How do you grip a patch of β-sheet where exposed leucines, valines and an isoleucine lie among serines and a lysine? A binder has to cover the greasy side chains without stranding the polar groups. That was the problem for this nanobody against carcinoembryonic antigen-related cell adhesion molecule 16-like, from Laurasiatheria.

The target sequence was: MSIVPVPTKPMEGQDVTLTVQGYPRDLLVYAWYRGPASEPNRLLSQLPSGSWIAGPAHTGREAGFANCSLLVQKLNLTDAGRYTLKTVTLQGKTETLELELQVARKCAEGVGGQLVPHRAS

The starting nanobody, and first lead, was: EVQLLESGGGLVQPGGSLRLSCAASGFTKKDELESWVRQAPGKGPEWVSGIIWGDGDEYYADSVKGRFTISRDNSKNTLYLQMNSLRAEDTAVYYCARQIDLFSDDFRYYRGQGTLVTVSS

Co-folded model of the target and the binder:
Amino acid sequence: MSIVPVPTKPMEGQDVTLTVQGYPRDLLVYAWYRGPASEPNRLLSQLPSGSWIAGPAHTGREAGFANCSLLVQKLNLTDAGRYTLKTVTLQGKTETLELELQVARKCAEGVGGQLVPHRAS
Amino acid sequence: EVQLLESGGGLVQPGGSLRLSCAASGFTKKDELESWVRQAPGKGPEWVSGIIWGDGDEYYADSVKGRFTISRDNSKNTLYLQMNSLRAEDTAVYYCARQIDLFSDDFRYYRGQGTLVTVSS
């Protein structure tokens, strides 16, 4: 099981999907966390029915999928950092995966004139 | 000291009914997913139905919708599965399962020993 961001190098203001590959087909539940896997950091959990439960860290910009993938909409620079996925199968097998997400700044525009660097936004 | 004990399995004719029970002891927390999971001979496990503490929202696999009803008696800490209109493909060992602390780093999953349901003429 692996996590691949799509797009791979998302920019500020874009959406990103943390795409999960090789997820277990006998999944009971999963949960996504912003940072270490603990309740204050939980973004959401998903049930086998497809229903999901928002966690304390949910901002309204996150959605989960049946294949364990996580959508994060309208990225801020502060969305960069660790995301953790925990899964539990019907046989009680647990797995934990982590991804360090990077978020690129928008290009800064110059102050004016030629050959000036873009201003950071 | 956490224990789950299934009962109520047996031999039944197609079209018949059975009620499964799962008595639980040693549990002190709420906010958990309670489930019925079945495993037919020679096949992998299949989630059948689940219920979440609190609002009592009930969830069913498509294969059993309209035929099975999950319920809980909070005073007895007992989970039930009412199975109606039984078919040969419902033959399996039925397990009750509890996922406790779904939302913490202390993922704990408990499953009983199972009760055999045989649907045959």

All structures and binding outcomes here were computer predictions, not measurements. Numbering is sequential along each chain and follows no antibody scheme.

Round 1 tried L33Y in CDR1 and S104D in CDR3. L33 had rested on target L28, while S104 grazed target Y33, E39 and K86. With this pair, the nanobody was predicted to bind less avidly. No reliable pose emerged, so neither substitution could be singled out.

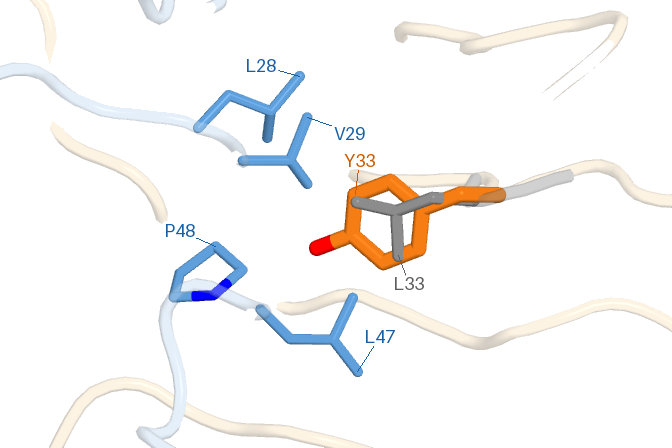
L33Y is overlaid on the earlier pose near target L28 and L47, with the old side chain gray, the new orange and target residues blue. Throughout, dashed lines are the polar contacts of just the one model drawn; only those that persist from model to model count as bonds in the text.

Round 2 made D106N and Y109N in CDR3. D106 had skimmed target K86; Y109 lay against target L28, V88 and the L90–G92 loop, hydrogen-bonding to the L90 backbone. Binding was expected to stay level with the current lead, which was kept. N109 retained only target G92, N106 made no lasting contact, and binder D105 lost its backbone hydrogen bond to target K86. These losses left the tie unexplained.

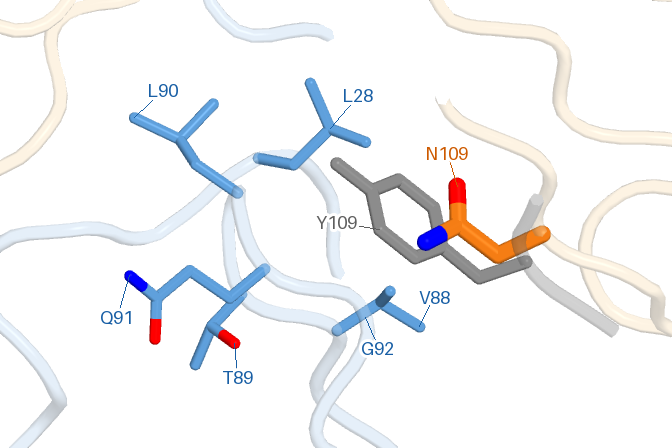
Y109N is shown with target L28 and V88–G92.

Round 3 combined L33E, I52V and S104Y. L33 had contacted target L28, I52 in CDR2 brushed target L47 and I53, and S104 grazed target Y33, E39 and K86. The predicted change in binding was a decrease. The pose was uncertain, though a charge beside leucine or extra bulk at 104 could have been responsible.

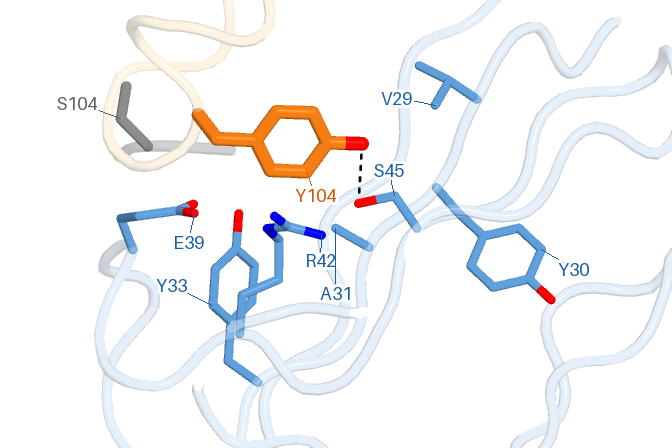
S104Y is shown with target Y33, E39 and R42.

Round 4 changed CDR3 with L102F, F103T and D105S. L102 had touched target V29, F103 met target R42 and I53, and the D105 backbone bonded to target K86. The modelled variant bound much as before and was not adopted. F102 reached target L47 and I53, the T103 backbone bonded to target R42, and S105 kept the K86 bond while adding one to target A37. Gains may have balanced losses.

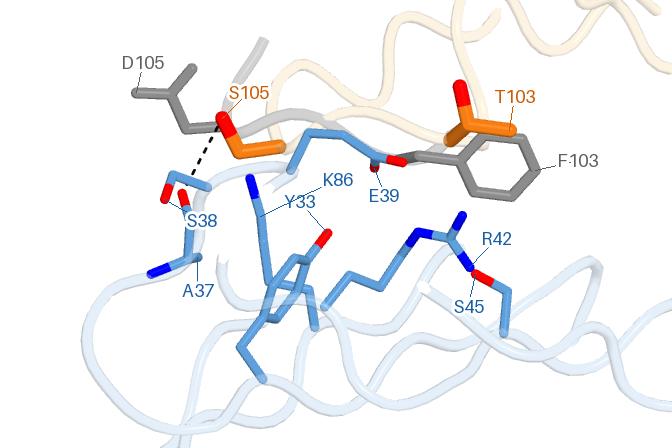
F103T and D105S appear with target A37, R42 and K86.

Round 5 paired F103T with S104G, removing the ring against target R42 and I53 and the serine near target K86. Expected binding matched the current lead, which stayed. T103 met target E39 and R42, the G104 backbone bonded to target K86, and binder L33 gained target L47, perhaps compensating for the ring.

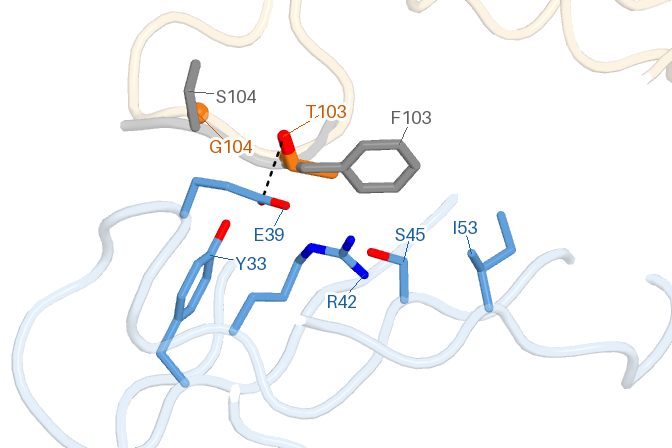
F103T and S104G appear with target E39, R42 and I53.

Round 6 tried L102M and D105E, at residues that had engaged target V29 and K86, respectively. Essentially no change in binding was predicted, and neither was kept. Both contacts faded while binder L33 picked up target L47, suggesting that neither was indispensable.

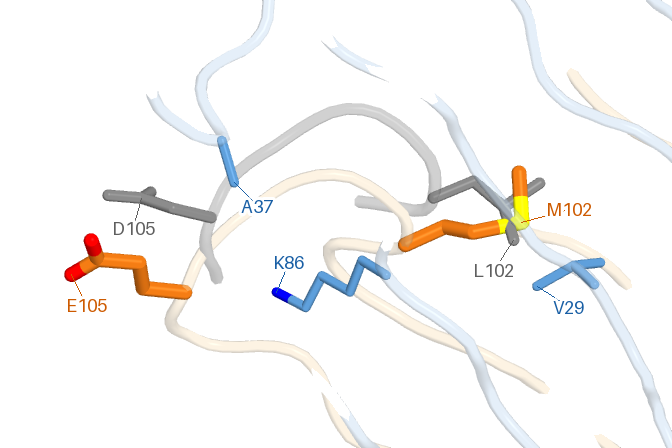
D105E and L102M are drawn with target V29, A37 and K86.

Round 7 made L33T and S35T in CDR1, where L33 leaned on target L28 and S35 just reached it. The nanobody was predicted to bind about as avidly, so the lead stood. Neither threonine held a contact, and binder D105 lost its bond to target K86. Leucine at 33 therefore seemed optional.

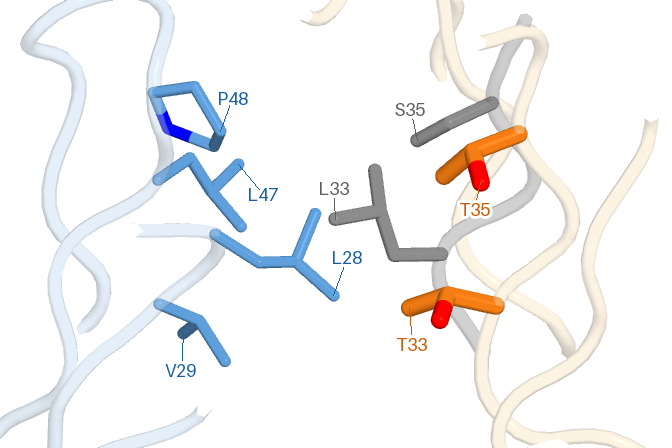
L33T and S35T are drawn with target L28, V29 and L47.

Round 8 brought L33H, Y59I and S104P. Y59 in CDR2 had covered target L47, S49 and S51, with L33 on target L28 and S104 near target K86. Binding was expected to fall below the current lead. No dependable pose resulted; proline may have distorted CDR3, but the other substitutions were also suspects.

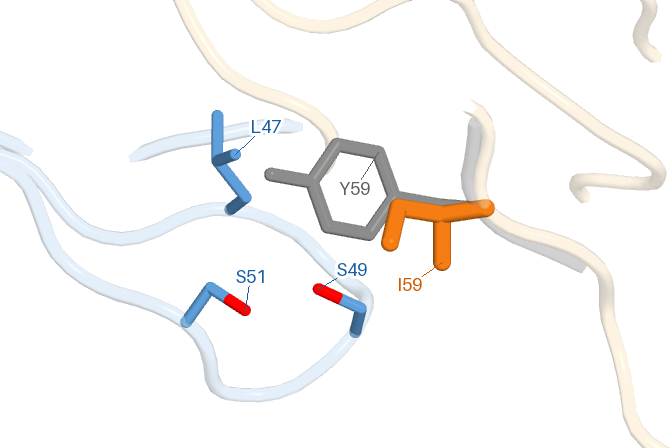
Y59I is overlaid on the earlier pose beside target L47, S49 and S51.

Round 9 combined L33T, D105I and Y109N, altering contacts with target L28, K86 and the L90 loop. The computed effect was weaker binding, without a trustworthy pose. L33T and Y109N had each been tolerated earlier, so the isoleucine or the accumulated losses probably mattered.

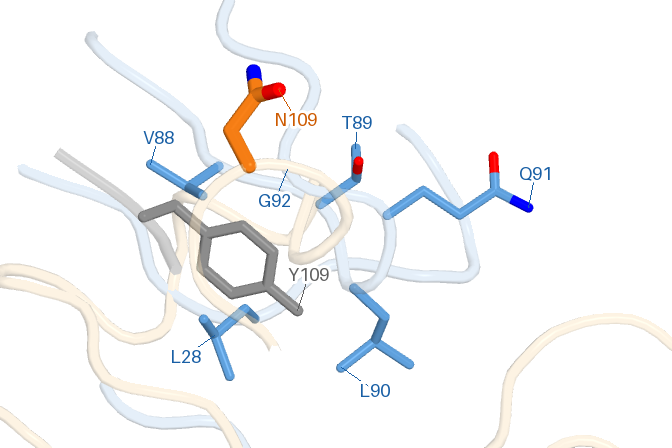
Y109N is overlaid on the earlier pose beside target L28 and V88–G92.

Round 10 tried L33I, L102Y and Y109V, whose original residues touched target L28, V29 and the L90 loop, respectively. This nanobody was predicted to bind less avidly. It could not be placed reliably, leaving the cause unresolved.

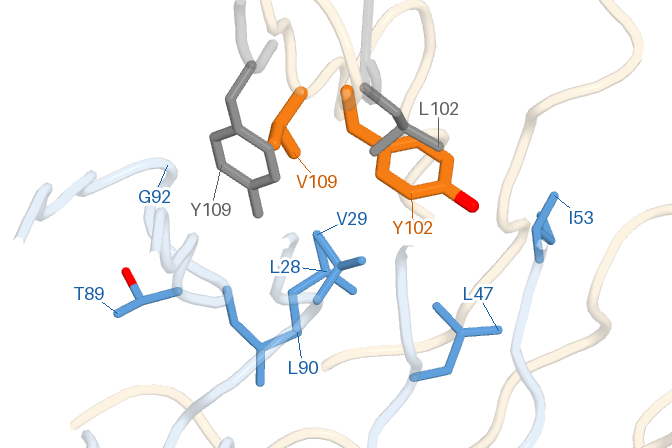
Y109V and L102Y appear with target L28, V29, I53 and L90.

Round 11 introduced K29F, I52L and Q99L. K29 in CDR1 had no stable contact, I52 brushed target L47 and I53, and Q99 in CDR3 grazed target L28 and V88. Binding was expected to increase, and this became the current lead. L52 settled against target I53, L99 lightly touched target V29 and V88, and F29 stayed off the target. A better fit at 52 and a nonpolar residue near the valines plausibly helped, though neither was tested alone.

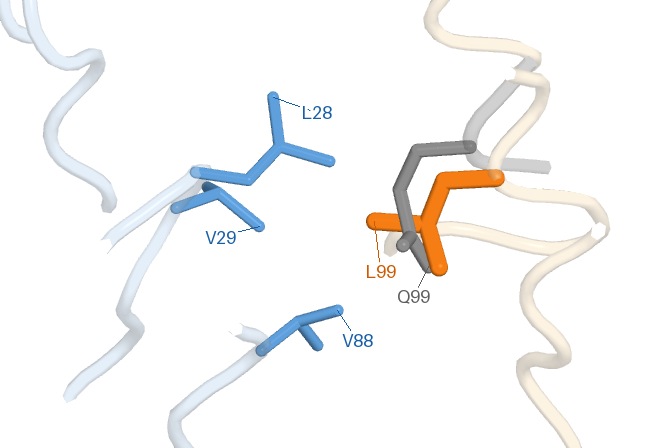
Q99L is shown with target L28, V29 and V88.

Round 12 made L52Y, F103Y and Y109H. In the new lead, L52 touched target I53, F103 met target R42 and S45, and Y109 held target L28 and the L90 loop. The predicted change was a loss of binding strength. The pose shifted: Y103 moved onto target A31, K86 and V88, Y52 and H109 disengaged, and framework contacts with target L90 and P48 were lost. The new packing apparently could not repay that.

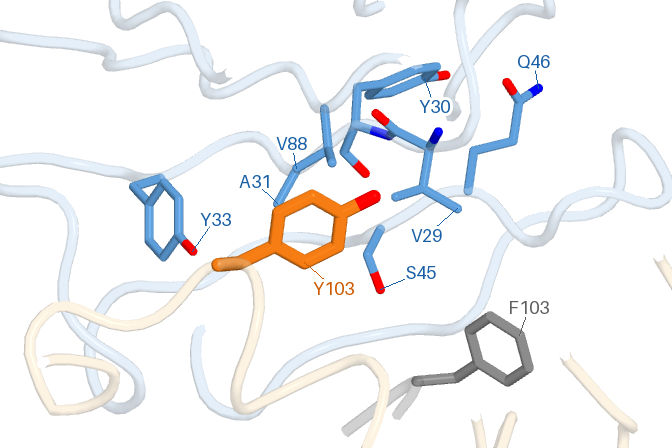
F103Y appears near target A31, S45 and V88, with the old binder overlaid on the new pose.

Round 13 tried Y59N, L99I and Y109N. Y59 had covered target L47 and S51, L99 skimmed target V29 and V88, and Y109 held target L28 and the L90 loop. The modelled variant bound less avidly. N59 hydrogen-bonded to target S49 and S51, N109 bonded to the target G92 backbone, and I99 contacted target L28 and V88. Hydrogen bonds, which compete with water, probably could not replace two aromatic faces.

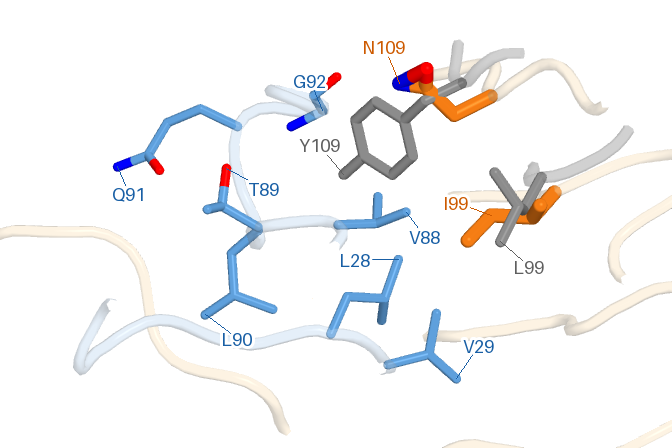
Y109N and L99I are drawn with target L28, V29 and V88–G92.

Round 14 changed CDR3 with D101M, L102F and F107W. D101 had no persistent partner, L102 touched target V29, and F107 lay on target V88 and T94. Binding was expected to rise, and all three entered the current lead. W107 spread across target V29–A31 and K86–V88, and binder L99 closed onto target V29. M101 and F102 made only glancing contacts, while binder F103 left target R42. The broad indole bridging two strands was the likeliest contributor, although it was not isolated.

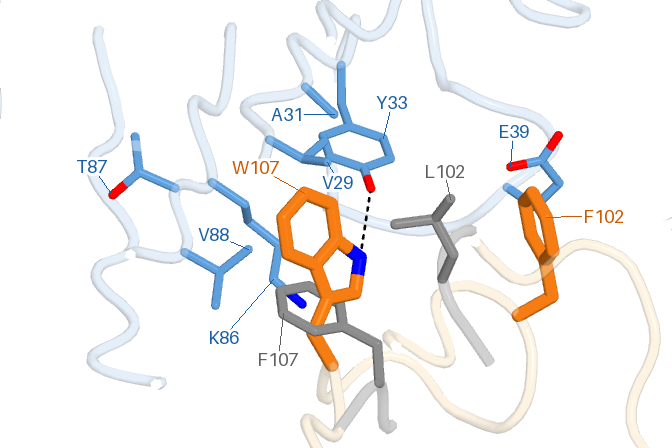
F107W and L102F appear with target V29, A31, E39, K86 and V88.

Round 15 made E34M, D55S and I100S, one per CDR, all at positions lacking stable target contacts. The computed change in binding was a decrease. The new residues also stayed clear, but binder L33 lost target L28, hinting at an indirect effect on loop shape.

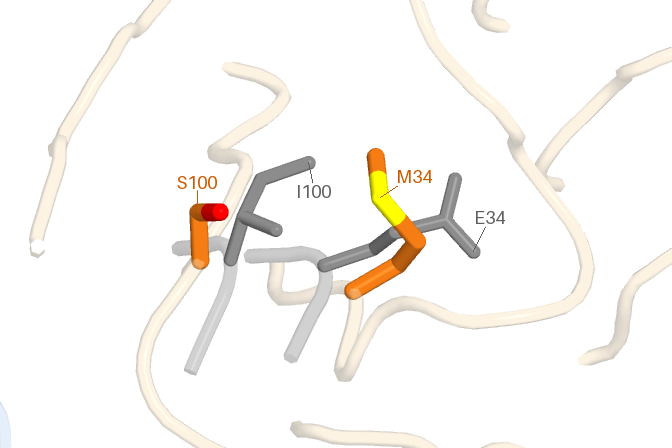
E34M and I100S are shown with no target residue close enough to draw.

Round 16 made W53V and E58T in CDR2, again at positions lacking stable target contacts. With these, the nanobody was predicted to bind more avidly, and it became the current lead. Neither new residue engaged the target, so contacts did not explain the gain.

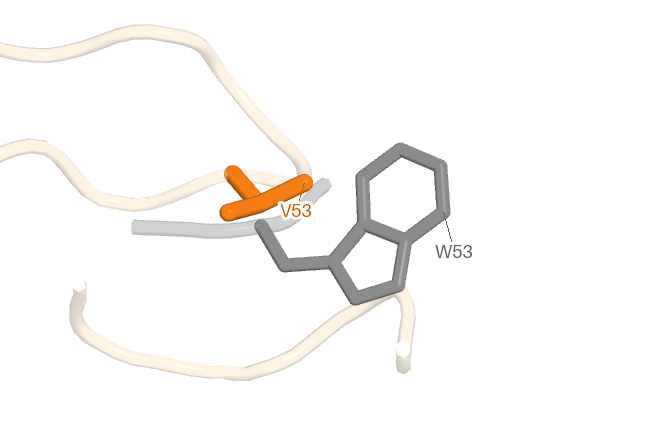
W53V is shown with no target residue within drawing range.

That design was the best overall, with predicted binding far better than the start, though confidence in its modelled interface was only moderate. It carried K29F, I52L, W53V, E58T, Q99L, D101M, L102F and F107W.

Its sequence was: EVQLLESGGGLVQPGGSLRLSCAASGFTFKDELESWVRQAPGKGPEWVSGILVGDGDTYYADSVKGRFTISRDNSKNTLYLQMNSLRAEDTAVYYCARLIMFFSDDWRYYRGQGTLVTVSS

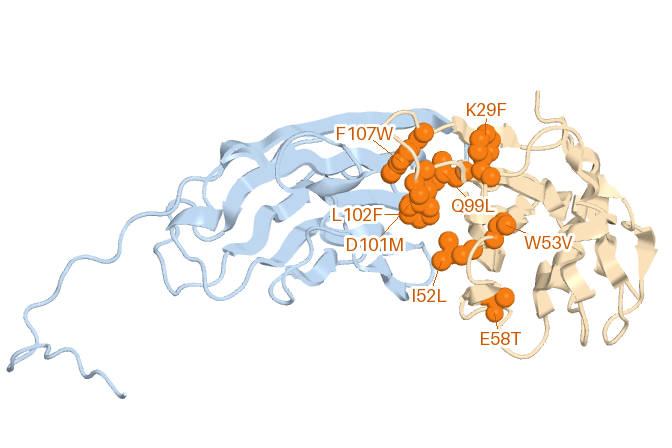
The whole complex shows the target in pale blue, the binder in pale orange and the substituted side chains as orange spheres.

For this target, the predictions favored broad nonpolar coverage with a few backbone hydrogen bonds. In CDR3, that meant leucine at 99 against target L28, V29 and V88, tryptophan at 107 across the strands, and tyrosine at 109 along the target's L90 loop. Binder L33, L52 and Y59 covered target L28, I53 and L47, while framework V37, P45 and W47 gathered around target L90. Binder positions 102, 103 and 105 were more permissive.

The predictions argued against trading both tyrosines for small polar residues, disturbing 33 and 109 together, or assuming that noncontacting positions were free to change. Aspartate, tyrosine and proline at 104 appeared only in weaker predicted binders, always alongside a change at 33. Since every round combined substitutions, each single-position preference remained an inference.